Mutating a minibinder against a PqqD family peptide chaperone

The target, an HPr-rel-A system PqqD family peptide chaperone from a Gammaproteobacteria bacterium: MAGTDLWRANLPGFFHWAVWDDEEEEVFYHQGSGETLLLNPLGAFILKIIGSAEISTEKLVQLAANHFKLPIDQALIDCIEMSLRTFAQKGLIQTHARDYPEFQAG

The starting binder, 86 residues long: SKALKAKAEKALESLAEAAKKGEVTEESINELGKVLFQFKDGAELEELLKNSEAVKEIIEELEKQGNKALLRQFSAHLRFHAKKAN

The target's site is built on strands that carry His16, Trp17, Ala18, Val27, Tyr29, Gly34, Glu35, Thr36 and Leu38. Loops add Val19, Trp20, Glu23, Gln31, Gly32 and Ser33, and a helix supplies Lys90. The binder faces this surface with its helices 2 and 5.

All structures and outcomes here are computed, not measured, and real binding may differ. Each mutant is made from the best design so far, called the incumbent, and compared with it. Mutations are always in the binder.

1. Q: What does Gly33→Val + Arg79→Lys do to the starting design? A: Predicted binding is reduced, so the start remains the incumbent. Gly33, in helix 2, grazes the target's Tyr29, while Arg79, in helix 5, rests against the target's Trp20 and forms a salt bridge with Glu23. The model cannot place the mutant reliably. Valine may crowd Tyr29, or lysine may be a poor stand-in for arginine's flat charged group, but the two changes cannot be judged separately.

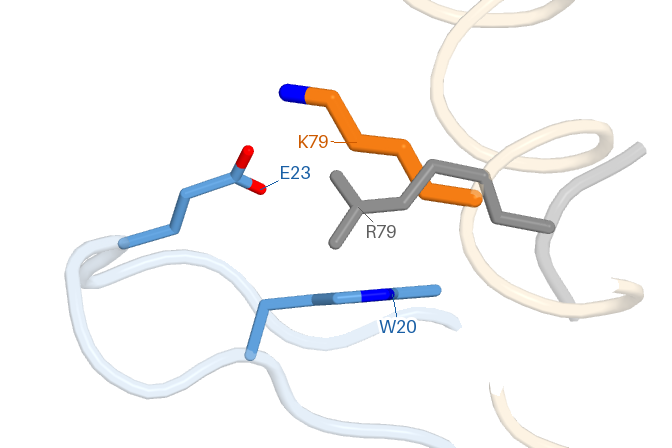
Arg79→Lys near the target's Trp20 and Glu23, with the mutant laid onto the earlier pose, the old side chain gray, the new one orange and target residues blue. The close-ups each come from a single predicted structure, whose polar contacts are dashed; the description keeps to bonds found in a majority of the models.

2. Q: How does Lys34→Met, in helix 2, fare? A: The mutant is less likely to bind, by the model, and is set aside. Lys34 lies against the target's Ser33 and Gly34 and hydrogen bonds to the Ser33 backbone. With methionine, no dependable pose emerges. Methionine is similarly long and flexible but has no charged, hydrogen-donating tip, which suggests that this polar stretch of the target needs more than a greasy chain.

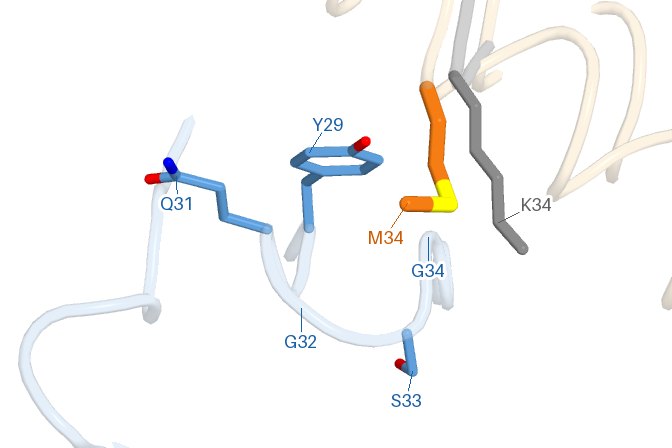
Lys34→Met beside the target's Tyr29 and the stretch from Gln31 to Gly34.

3. Q: What happens with Phe37→Glu, also in helix 2? A: Predicted affinity falls, and the incumbent stays. The phenyl ring packs against the target's His16, Tyr29 and Gln31, whereas the glutamate mutant has no clear placement. A likely reason is that the swap removes a broad packing surface and puts in a charge that is costly to shield from water.

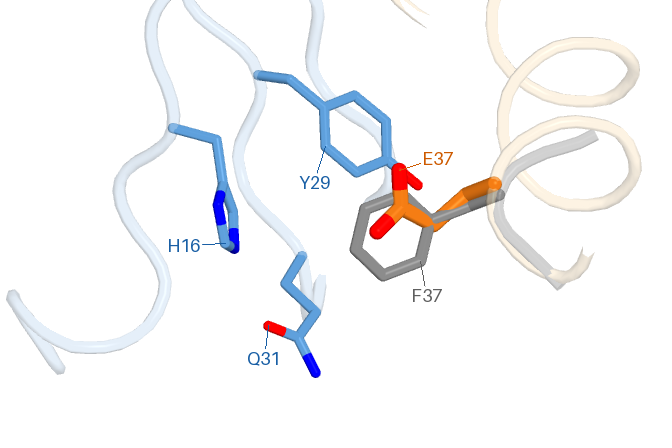
Phe37→Glu, laid onto the earlier pose, with the target's His16, Tyr29 and Gln31.

4. Q: What is the effect of Arg72→Asn + His77→Thr, both in helix 5? A: The pair is predicted to stabilize the complex and becomes the new incumbent. Arg72 gives up a salt bridge with the target's Glu25, and asparagine finds no lasting partner. Thr77 keeps the histidine's packing and hydrogen bond with the target's Thr36 but no longer reaches Tyr29. The binder's Phe80 also loses touch with the target's Trp17. A compact threonine may fit the strand better, but these mostly lost contacts do not explain the gain, and neither mutation can be credited alone.

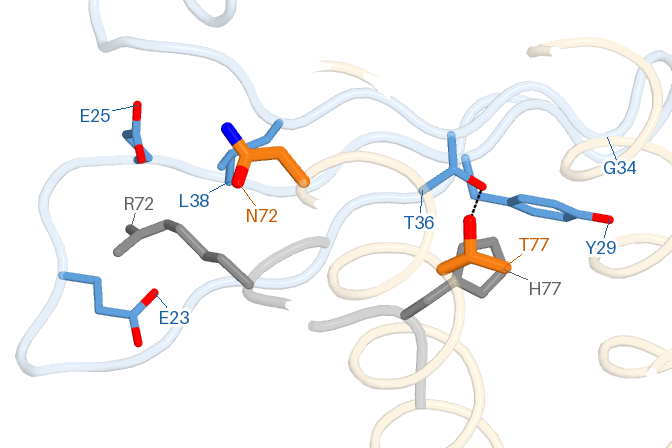
Arg72→Asn + His77→Thr, with target residues including Glu25, Tyr29, Thr36 and Leu38.

5. Q: Where does Arg79→Ser lead? A: Predicted binding is greatly reduced, and the mutation is dropped. Arginine can lay its long side chain along the target's Trp20 while pairing its charge with Glu23. Serine is short and neutral, probably unable to do either job, and the model finds no convincing way to dock this mutant.

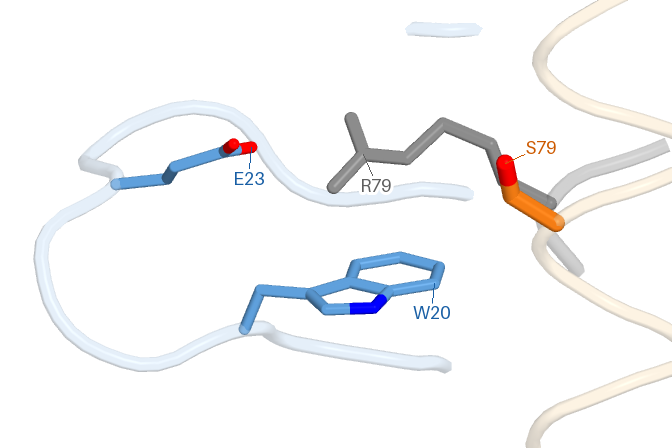
Arg79→Ser with the target's Trp20 and Glu23.

6. Q: How does Gln73→Lys, in helix 5, compare with the incumbent? A: It is computed to be favorable and is carried forward. In the incumbent, Gln73 only brushes the target's Thr36. Lysine forms a salt bridge with the target's Glu35 and a hydrogen bond to the Thr36 backbone, and the binder's Phe80 regains its packing on Trp17. The gain plausibly comes from bringing a positive, hydrogen-donating group to an acidic strand.

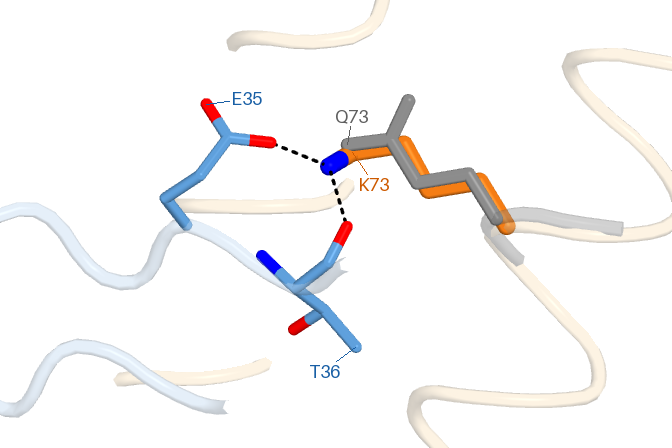
Gln73→Lys with the target's Glu35 and Thr36.

7. Q: What does Leu32→Ala, in helix 2, do? A: Predicted binding is essentially unchanged, so the incumbent keeps its leucine. Neither side chain makes sustained contact with the target, which probably explains the indifference. Hydrogen bonds from the binder's Gly33 backbone to the target's Tyr29, and from the binder's Thr77 to the target's Thr36, disappear without an evident cost.

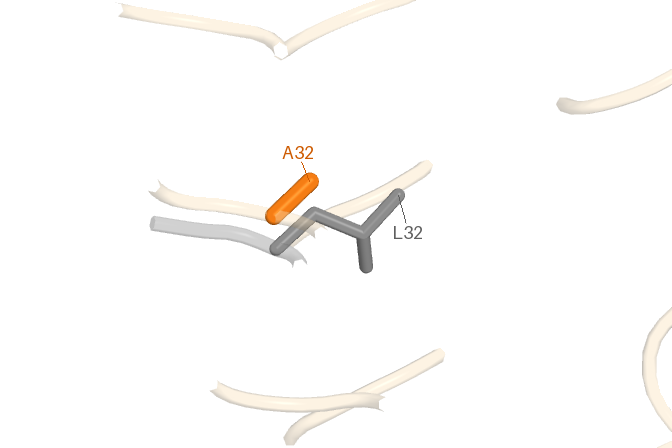
Leu32→Ala, with no target residue near enough to be drawn.

8. Q: What comes of Lys34→Tyr? A: It is predicted to destabilize the complex severely and is not kept. Lysine's packing against the target's Ser33 and Gly34 gives way to glancing contacts with Tyr29, Gln31 and Gly34. The stiff ring seems unable to follow this part of the target as lysine does. Like methionine, it also lacks the positive tip, so charge may matter along with shape.

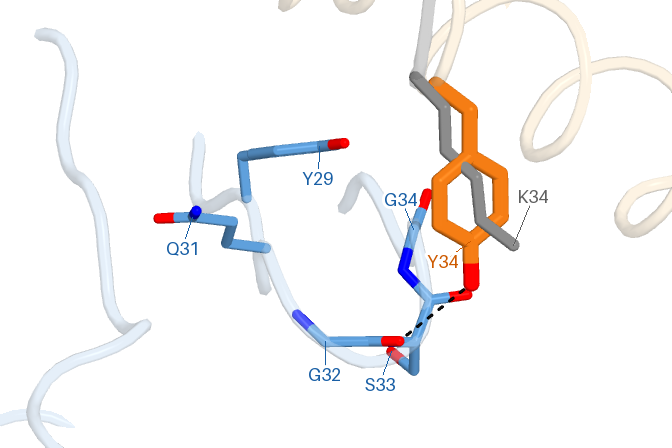
Lys34→Tyr beside the target's Tyr29 and the stretch from Gln31 to Gly34.

9. Q: How does the binder respond to Gly33→Lys + Phe37→Tyr? A: By the model, it is far less likely to bind, and the incumbent stands. Before the change, the Gly33 backbone hydrogen bonds to the target's Tyr29, and Phe37 packs against His16, Tyr29 and Gln31. Afterward the pose is uncertain. A side chain at 33 could block the close approach to Tyr29, as valine might have, or the added hydroxyl at 37 could fit poorly. The pair does not tell us which.

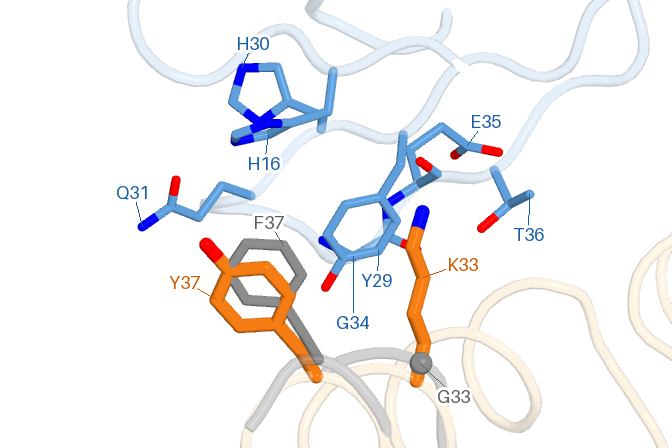
Gly33→Lys + Phe37→Tyr, laid onto the earlier pose, with target residues including His16, Tyr29 and Gln31.

10. Q: What about Lys34→Ala + Phe80→Met, one in each contacting helix? A: Predicted affinity falls sharply, and neither mutation is retained. Ala34 leaves the target's Ser33 and Gly34 and merely skims Tyr29. Met80 packs against the same target residues as the phenylalanine: His16, Trp17, Ala18, Val27 and Tyr29. The binder's Asn30 gains a hydrogen bond to the target's Thr36 backbone, while the binder's Gly33 and Thr77 lose theirs to Tyr29 and Thr36, respectively. The result fits the other replacements of Lys34, though losing the aromatic ring at 80 may contribute too.

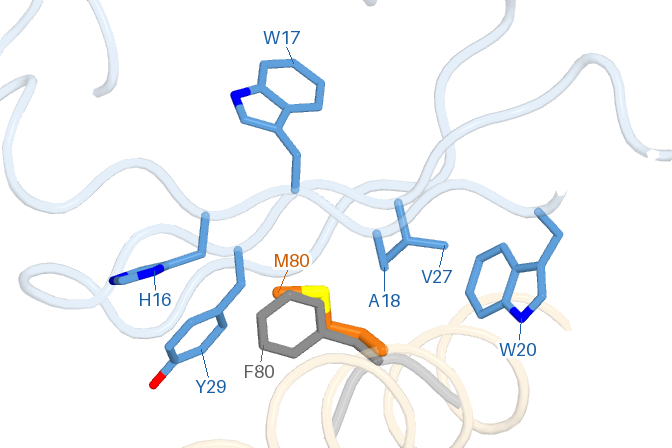
Phe80→Met among the target's His16, Trp17, Ala18, Trp20, Val27 and Tyr29.

11. Q: What is the outcome of Arg79→Tyr? A: It is computed to be strongly unfavorable, so arginine stays. Tyrosine still packs on the target's Trp20 and adds a hydrogen bond to the Val19 backbone. However, the salt bridge with Glu23 is gone, and the binder's Lys83 no longer rests on Trp20. Taken with serine, this suggests that the position needs a positive charge as well as packing.

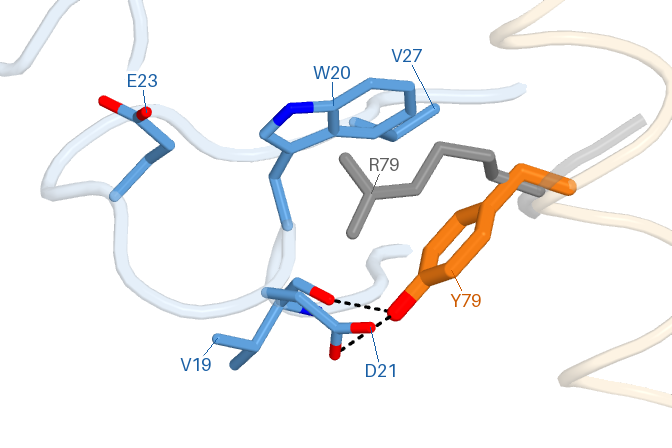
Arg79→Tyr with the target's Val19, Trp20, Asp21, Glu23 and Val27.

12. Q: How does Phe80→Tyr + His81→Ile, in helix 5, turn out? A: Predicted binding is much reduced, and the mutant is discarded. Phe80 sits on the target's strands among His16, Trp17, Ala18, Val27 and Tyr29, with the binder's His81 also against Tyr29. The mutant cannot be positioned with confidence. A hydroxyl may be unwelcome in that largely nonpolar patch, or branched isoleucine may meet Tyr29 less well than a flat ring does, and either could account for the loss.

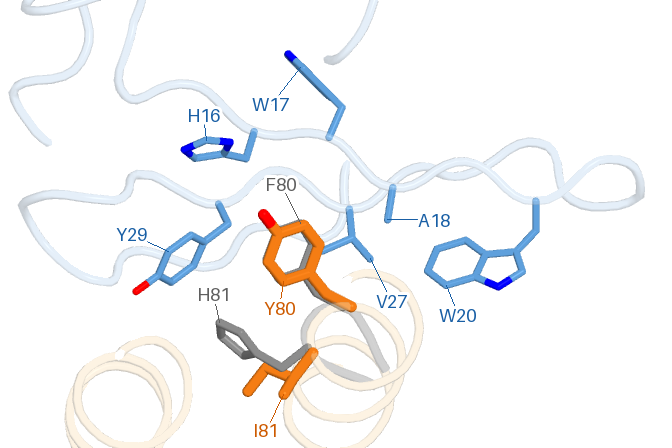
Phe80→Tyr + His81→Ile, with target residues including His16, Trp17, Ala18, Val27 and Tyr29.

13. Q: What follows from Asn72→Thr? A: Predicted affinity rises, and this mutant takes over as incumbent. Asparagine has no steady partner on the target, whereas threonine packs against the target's Leu38. Its methyl group probably offers the leucine a small nonpolar surface that the amide lacks.

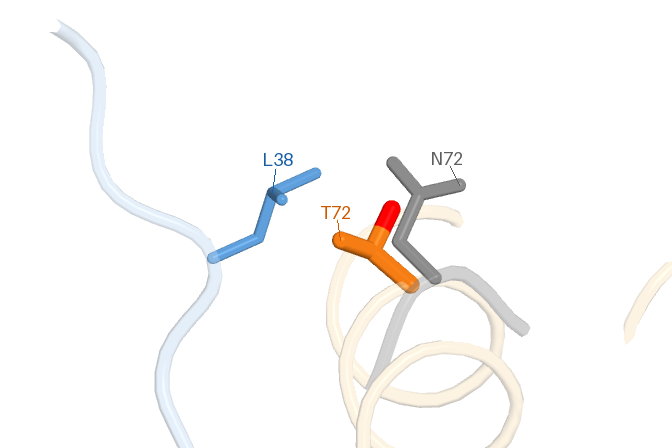
Asn72→Thr with the target's Leu38.

14. Q: What does the model make of Arg79→Pro + Phe80→Tyr? A: The pair is predicted to destabilize the complex greatly, and the incumbent is unchanged. No trustworthy pose replaces the one in which Arg79 engages the target's Trp20 and Glu23 and Phe80 covers the strands. Proline removes the charge and tends to disrupt a helix, which could suffice. Tyrosine at 80 again comes with a second mutation, so its own effect is unknown.

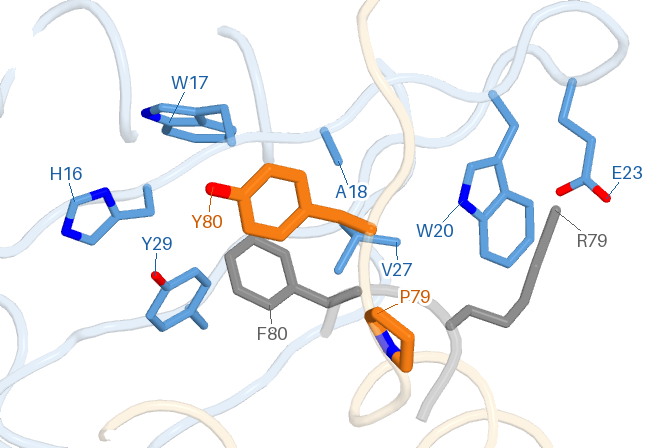
Arg79→Pro + Phe80→Tyr, with target residues including His16, Trp20, Glu23, Val27 and Tyr29.

15. Q: How does Ala76→Asp, in helix 5, perform? A: The mutant is much less likely to bind, according to the model, and is rejected. Aspartate touches the target's Val27 just as alanine does, but the binder's Thr72 comes off the target's Leu38, and its Thr77 stops packing on Thr36. A larger, charged group against a valine probably disturbs how the helix is seated.

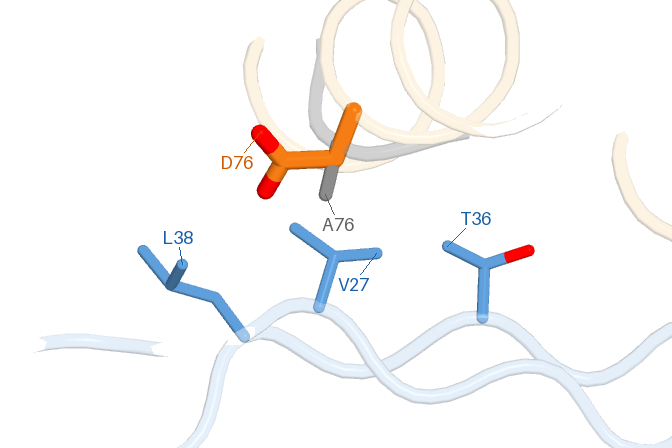
Ala76→Asp with the target's Val27, Thr36 and Leu38.

16. Q: And what does Ala76→Arg do? A: It is computed to be highly unfavorable, so alanine remains. Arginine packs on the target's Val27, Thr36 and Leu38 and hydrogen bonds to both the side chain and backbone of Thr36. Yet the binder's Thr72 loses Leu38, its Lys73 loses the Thr36 backbone, and its Glu26 loses a salt bridge with the target's Lys90. Since both charges do badly, the position appears to need something small and nonpolar. New contacts at one residue can come at the expense of others.

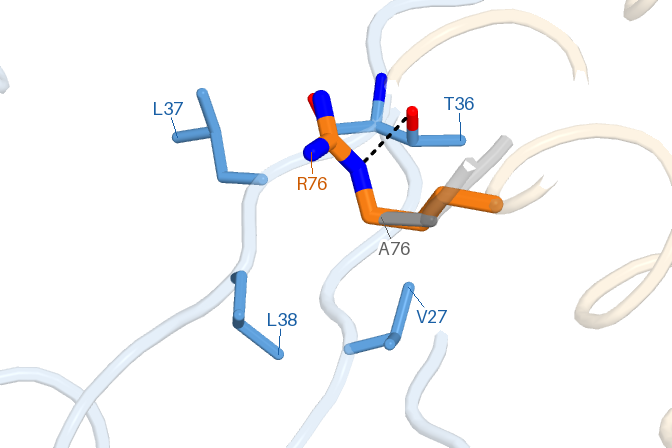
Ala76→Arg with the target's Val27, Thr36, Leu37 and Leu38.

The best design overall is mutant 13, which differs from the start by Arg72→Thr + Gln73→Lys + His77→Thr. Its predicted binding is greatly improved, and the model is confident of its interface.

Its sequence: SKALKAKAEKALESLAEAAKKGEVTEESINELGKVLFQFKDGAELEELLKNSEAVKEIIEELEKQGNKALLTKFSATLRFHAKKAN

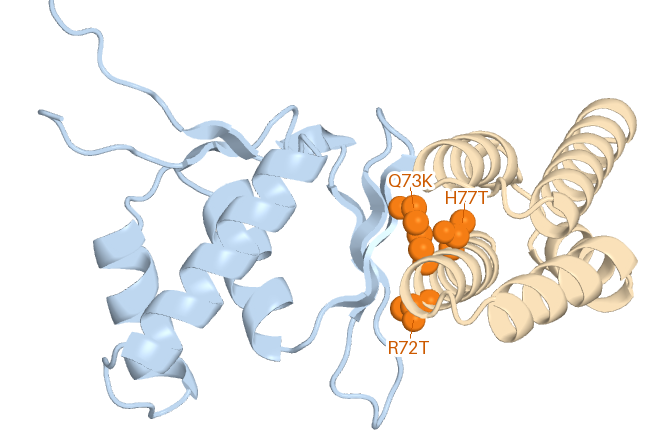
The whole final complex, with the target pale blue, the binder pale orange and the side chains that differ from the start as orange spheres.

What does this target want from a binder? In helix 5, the predictions favor a small side chain with some nonpolar surface at 72, threonine, against the target's Leu38, and lysine at 73 to meet Glu35 and the Thr36 backbone. They favor alanine at 76 against Val27, and arginine at 79 to span Trp20 and Glu23. The binder's Thr77 hydrogen bonds to the target's Thr36, Phe80 covers the central strand patch, and His81 lies against Tyr29, although these positions are only changed in pairs. The binder's Lys83 adds contacts with the target's Val19 and Trp20.

In helix 2, the predictions favor lysine at 34 along the target's Ser33 and Gly34, and phenylalanine at 37 against His16, Tyr29 and Gln31. Glycine at 33, close to Tyr29, looks worth keeping, again on paired evidence. The binder's Glu26 pairs with the target's Lys90 despite lying near the like charge of Glu35, and its Asn30 hydrogen bonds to Glu35. Position 32 tolerates alanine.

The predictions argue against bulk or charge at 76, an acid at 37, and uncharged replacements for Lys34 or Arg79, even ones that make new contacts.